The target is an acetyltransferase from Liquorilactobacillus satsumensis.

Target sequence: MTTQDYQQAYALWESVPGMHLSSLDNSFAGIARVIAANPTLCLVAVAQGEVVATALGATDGRKGYLYHVAVAKKQRGQGLAKTLVHTITARLKHRKINKLGLFVVADNQAGQEFWVHQGFKERADIKYLDLDL

Starting minibinder: SAREYIKGLTKPNEENIEKFLDFIKKEFKYTDEDMVQIRKNFEKKFDEWKKSDEYSEDKFSDFLIDFYYDSAPVQ

Structure prediction before any mutation:
């Protein structure tokens, strides 16, 4: 993914129900920082000149994270999300990052089931706390 | 649960395929127009799977489960 993909990627994110675009900095400048900090981990799939899937991988050198996994409705059922996530996972493993985490909104049962199907496990032994800066 | 319902669709026949696609439509609140594209994508994936070296009739429900999650609105 490059910053040239931003407008189409953002349009795709807006089209996915329950994509929380207001809680973190999803502006052009915010996404540009994520791409620059995470070389080779922010991915798009393109069909006929259009961005049809995204997956934003990130790492702090300690753990990997996933953000904004989205697939265009017309492209669903073809395993695009799985393909992008597997690519990110492989690249993180090559960097000796051995754990990949994500957040799913608590009332999003379908999303939770999707990620469990991909092999993710819920962590019941940790509470997440954040602070607005 | 969605997984338990789909596991009950064990035979790769037209009746079970129609039940599965109707289930997807209901679960994800897709329109009839949406289902035209979803059905097309299903038929392509199903044909590719049947022609693959990995094909086995006893894995039909596993194939359906994969397609169900691949066709969901992802977040």
């Amino acid at each position: 993914m490059t910053t040239q993909d931003y407008q189409q990627a953002y349009a795709l994110w807006e089209s996915v129900p329950g994509m929380h675009l207001s809680s973190l900095d999803n502006s052009f400048a915010g996404i540009a920082r994520v791409i620059a900090a995470n070389p080779t981990l922010c991915l798009v799939a393109v069909a006929q000149g259009e961005v049809v899937a995204t997956a934003l991988g990130a790492t702090d050198g300690r753990k990997g994270y996933l953000y904004h996994v989205a697939v265009a409705k017309k492209q669903r059922g073809q395993g695009l999300a799985k393909t992008l996530v597997h690519t990110i996972t492989a690249r993180l493993k090559h960097r000796k990052i051995n754990k990949l985490g994500l957040f799913v909104v608590a009332d999003n049962q379908a999303g939770q089931e999707f990620w469990v199907h991909q092999g993710f496990k819920e962590r019941a032994d940790i509470k997440y706390l954040d602070l607005d800066l | 649960s969605a997984r338990e319902y789909i596991k009950g669709l064990t035979k790769p026949n037209e009746e079970n395929i129609e039940k599965f696609l109707d289930f997807i439509k209901k679960e994800f609140k897709y329109t009839d127009e949406d289902m035209v594209q979803i059905r097309k994508n299903f038929e392509k994936k199903f044909d590719e799977w049947k022609k693959s070296d990995e094909y086995s009739e006893d894995k039909f429900s596993d194939f359906l489960i994969d397609f169900y999650y691949d066709s969901a609105p992802v977040q």

All structures and binding effects here come from computation, not measurement.

## Round 1

Q: Binder Y30 touches target K73 and hydrogen-bonds to R76, while binder F67 lies against target G77. What follows from Y to V at position 30 with F to L at position 67?

A: The pair is computed to be strongly unfavorable, so the start remains the incumbent. No reliable bound arrangement emerges. One or both rings may be needed.

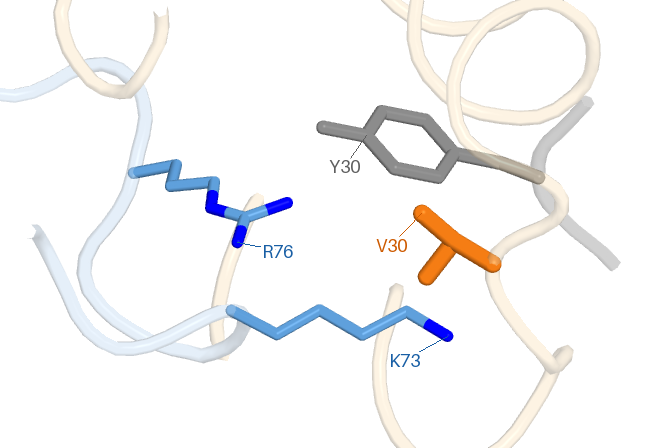
Y to V at position 30 beside target K73 and R76, with the old side chain gray, the new orange and the target blue. In every panel, a dashed line is a polar contact in that particular model; a bond that most other predictions lack is treated as absent in the text.

## Round 2

Q: Binder S71, in helix 4, only grazes target R76 and G77. How does S to M at position 71 fare?

A: It is computed to be strongly favorable and becomes the incumbent. Methionine settles against both residues, probably filling space that serine leaves empty.

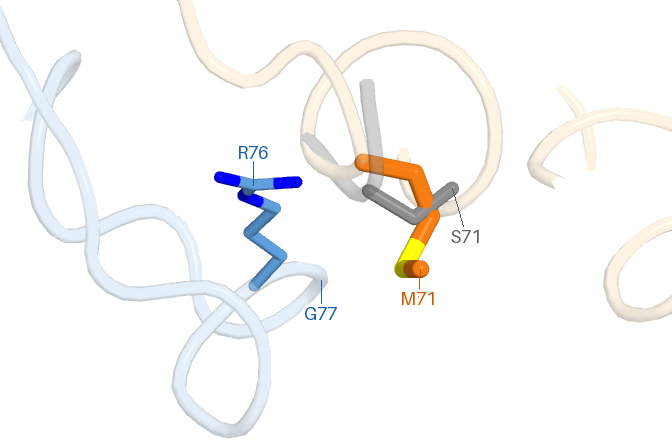
S to M at position 71, with target R76 and G77.

## Round 3

Q: Binder Q37 contacts target K74, and binder A72 contacts target A110 and F114. What about Q to M at position 37 with A to G at position 72?

A: The computed effect is strongly unfavorable. M37 keeps its contact, but G72 leaves A110 and F114. Lost nonpolar packing is a plausible cause, though neither substitution is isolated.

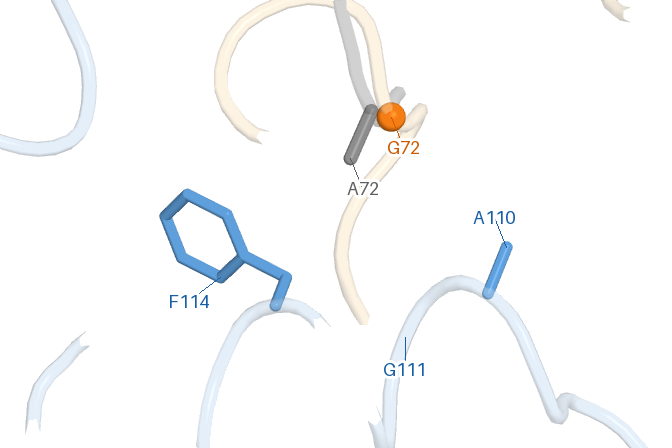
A to G at position 72, with target A110, G111 and F114.

## Round 4

Q: Binder D34 forms a salt bridge with target K73. Does D to E at position 34 matter?

A: It is computed to be neutral and is not kept. Glutamate preserves the bridge and also reaches target K74, so either acid seems to fit.

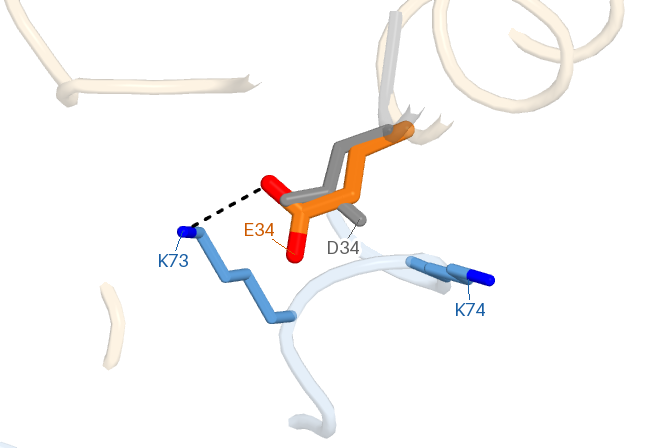
D to E at position 34, with target K73 and K74.

## Round 5

Q: Binder Q37 touches target K74, and the binder's terminal Q75 hydrogen-bonds to the backbone of target L66, V69 and F103. What does Q to N at positions 37 and 75 do?

A: The prediction is essentially unchanged, and the incumbent stays. N37 still touches K74, while N75 bonds to the backbone of target H68, V69 and F103. The shorter amides apparently do similar work.

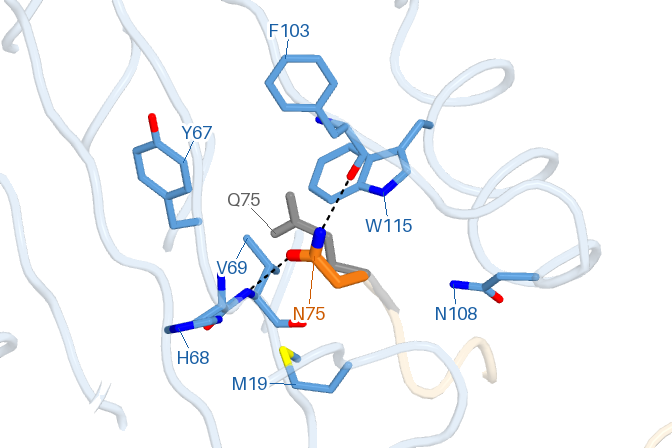
Q to N at position 75, with target residues including H68, V69 and F103.

## Round 6

Q: Binder D34 pairs with target K73, and binder M71 rests against target R76 and G77. What comes of D to E at position 34 with M to A at position 71?

A: This combination is computed to be strongly unfavorable. E34 keeps the bridge, but A71 hardly reaches its neighbors. Since E34 alone is neutral, losing methionine's bulk is the likely cause.

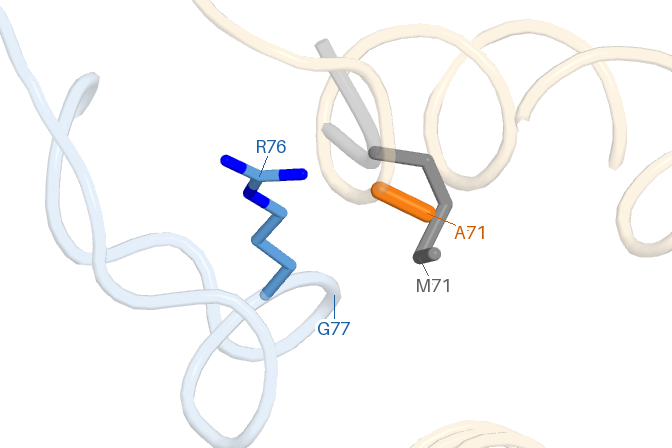
M to A at position 71, with target R76 and G77.

## Round 7

Q: Binder D70 sits against target G77 and G79 and forms a salt bridge with K82. How does D to E at position 70 compare?

A: Despite the conserved charge, it is computed to be strongly unfavorable. Glutamate bonds to the backbone of target Q78 and G79 but loses the K82 bridge, suggesting that length matters here.

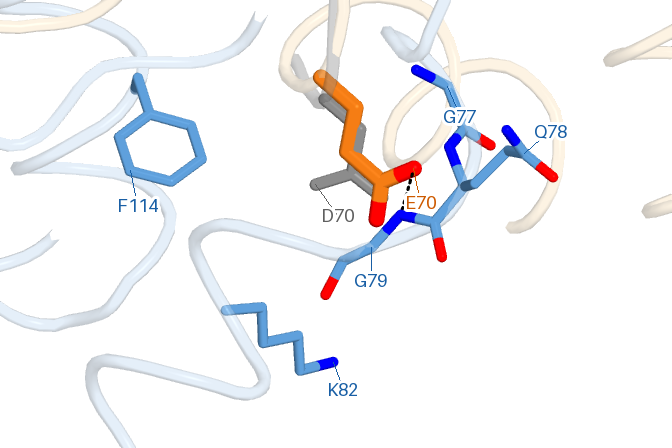
D to E at position 70, with target G77, Q78, G79 and K82.

## Round 8

Q: Binder Q37 meets target K74, and binder A72 meets target A110 and F114. What of Q to Y at position 37 with A to V at position 72?

A: The pair is computed to be favorable and is carried forward. Both residues keep their partners, and binder Y69 gains contact with F114. Larger side chains may cover these surfaces better, but the credit cannot be divided.

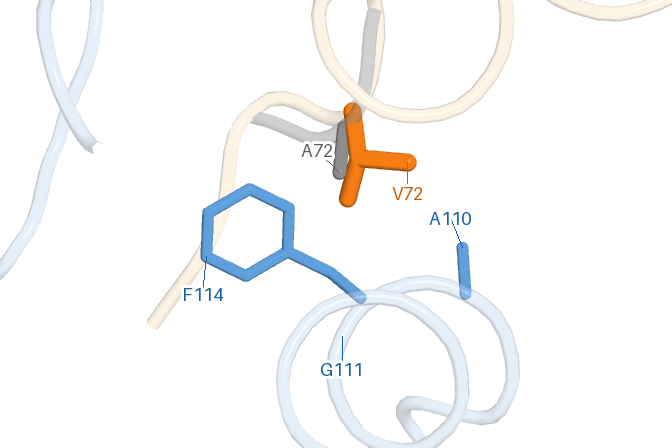
A to V at position 72, with target A110, G111 and F114.

## Round 9

Q: Binder K45 skims target G77 and Q78. Binder P73 touches target V16, P17 and R76, and shares a backbone hydrogen bond with target V71. What follows from K to R at position 45 with P to G at position 73?

A: A favorable computed result makes this the incumbent. R45 bonds to the G77 backbone, despite the like charge of target K82 nearby. G73 retains only the V71 bond. The arginine's bond or glycine's flexibility could be responsible.

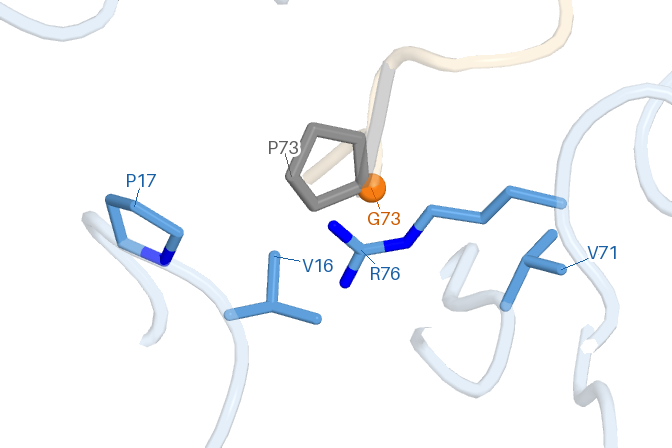
P to G at position 73, with target V16, P17, V71 and R76.

## Round 10

Q: Binder V74 nestles against target V69, A70 and F114, and its backbone bonds to N108. What happens with V to I at position 74?

A: It is computed to be unfavorable. Isoleucine reaches target W115 but gives up A70 and N108, and binder Q75 loses its bonds to target F103 and W115. The extra carbon probably displaces the tail.

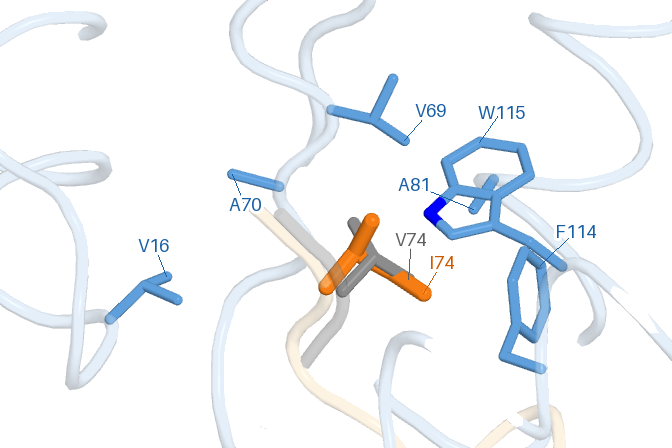
V to I at position 74, with target V69, A70, F114 and W115.

## Round 11

Q: Binder Y37 lies along target K74, and binder Q75 now bonds to the backbone of target V69, F103 and V105. What results from Y to D at position 37 with Q to W at position 75?

A: Together they are computed to be strongly unfavorable. D37 gains a salt bridge to K74. W75 moves among target A70, V71, A81 and F114, abandoning F103 and V105. Lost polar anchoring may outweigh the new packing, though removing Y37 could also contribute.

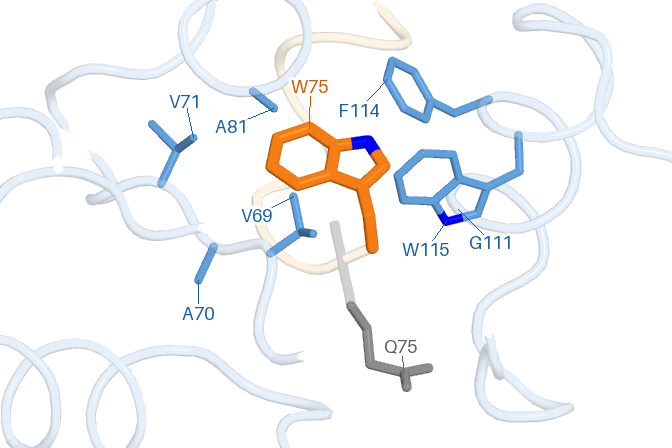
Q to W at position 75, with target residues including V69, A81, F114 and W115.

## Round 12

Q: Binder R3 just brushes target H117, as binder D34 now does target K73 and K74. What about R to M at position 3 with D to E at position 34?

A: The computed effect is neutral, and neither is kept. M3 makes no lasting contact, while E34 restores the K73 salt bridge. That bridge may add little because it competes with water.

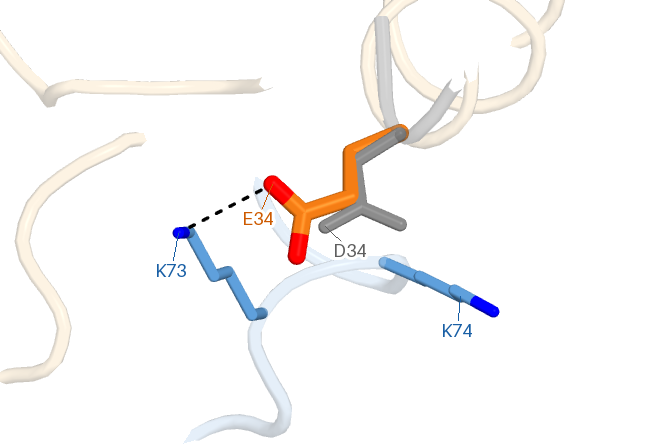
D to E at position 34, with target K73 and K74.

## Round 13

Q: Binder R45 bonds to the backbone of target G77, and binder V74 touches target V69, A70 and F114. How does R to Y at position 45 with V to I at position 74 fare?

A: The outcome is computed to be strongly unfavorable. Y45 shifts to target Q78, and I74 again loses A70. The drop exceeds that of I74 alone, suggesting that arginine suits position 45 better than tyrosine.

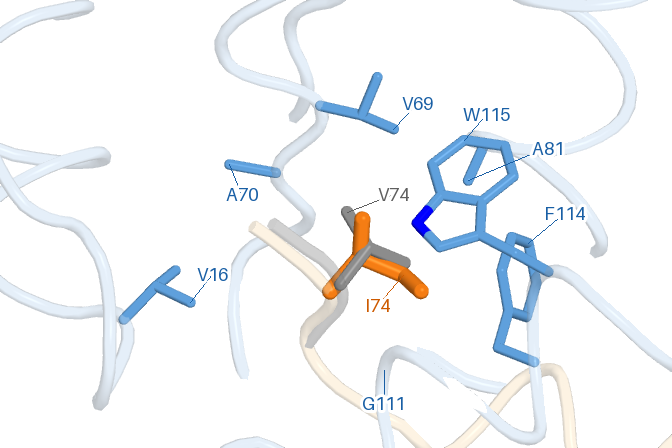
V to I at position 74, with target residues including V69, A70, F114 and W115.

## Round 14

Q: Binder V72 contacts target A110 and F114, and binder G73 bonds to the backbone of target V71. What follows from V to A at position 72 with G to K at position 73?

A: These substitutions are computed to be strongly unfavorable. Those contacts survive, and the new lysine touches target R76. Charge repulsion or thinner packing at position 72 might explain it, but the contacts do not decide.

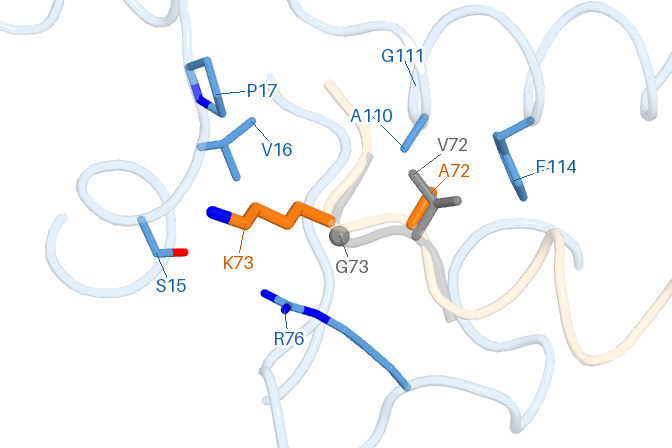
V to A at position 72 and G to K at position 73, with target residues including R76, A110 and F114.

## Round 15

Q: Binder Y69 rests against target E113, F114 and H117, and binder M71 against target R76. What of Y to L at position 69 with M to K at position 71?

A: Computed to be strongly unfavorable, this variant yields no trustworthy complex. Removing the ring, placing a positive charge near R76, or both may be to blame.

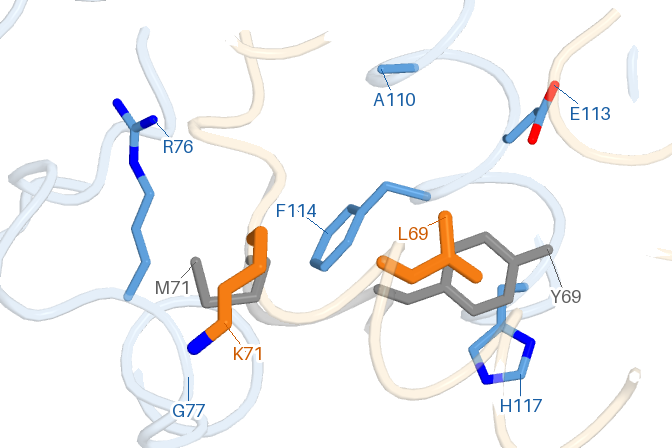
Y to L at position 69 and M to K at position 71, with target residues including R76, F114 and H117.

## Round 16

Q: Binder R3 and I65 each graze target H117. What does R to Q at position 3 with I to Q at position 65 do?

A: The computation shows little difference, so the incumbent stands. Q3 skims target E113 and Q65 has no stable partner. Both positions seem peripheral.

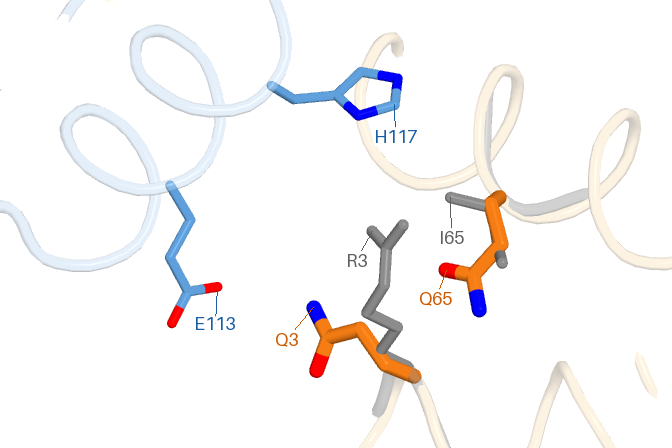
R to Q at position 3 and I to Q at position 65, with target E113 and H117.

## Round 17

Q: Binder N41, in helix 3, hydrogen-bonds to the backbone of target K74 and R76 and touches Q78. How does N to L at position 41 fare?

A: It is computed to be strongly unfavorable. Leucine contacts target G77 and Q78, but its side chain cannot hydrogen-bond, probably leaving the target backbone unsatisfied.

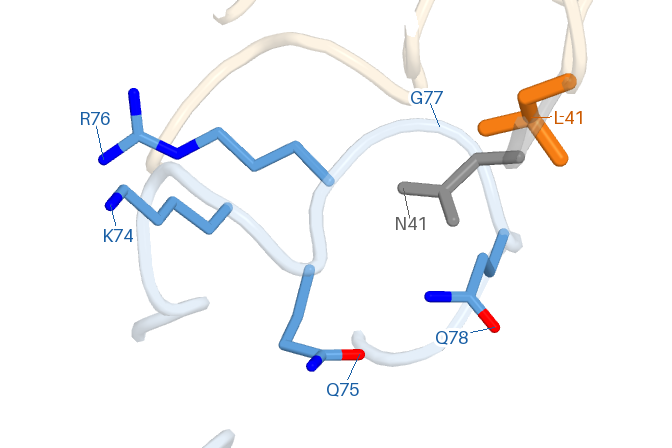
N to L at position 41, with target K74 through Q78.

## What the predictions favor

The best design comes from round 9 and carries Y37, R45, M71, V72 and G73. Its modelled interface is confident, and its computed standing is far above the start's.

Final sequence: SAREYIKGLTKPNEENIEKFLDFIKKEFKYTDEDMVYIRKNFEKRFDEWKKSDEYSEDKFSDFLIDFYYDMVGVQ

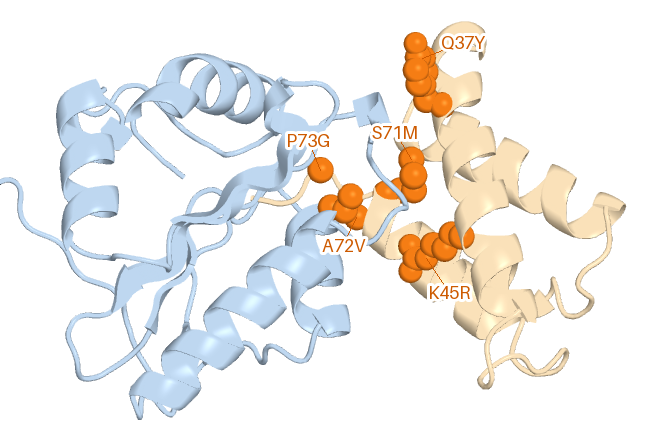
The final complex, with the target pale blue, the binder pale orange and the changed side chains as orange spheres.

Along target K73 to K82, the predictions favor precisely placed polar groups on the binder: N41 for backbone hydrogen bonds, the short acid D70 for K82, and probably R45. They also favor a long nonpolar side chain, M71, against target R76.

Around target F114, they favor modest nonpolar residues in the binder's tail, V72 and V74, with glycine between them and an amide at position 75 to bond to the target backbone. The binder's rings at positions 30, 37, 67 and 69 appear worth keeping, although each is changed only in a pair. Positions 3, 34 and 65 look tolerant.

The predictions argue against shrinking position 71, lengthening 70 or 74, and making 41 nonpolar. Less certainly, they discourage glycine at 72, tryptophan at 75 and lysine near target R76.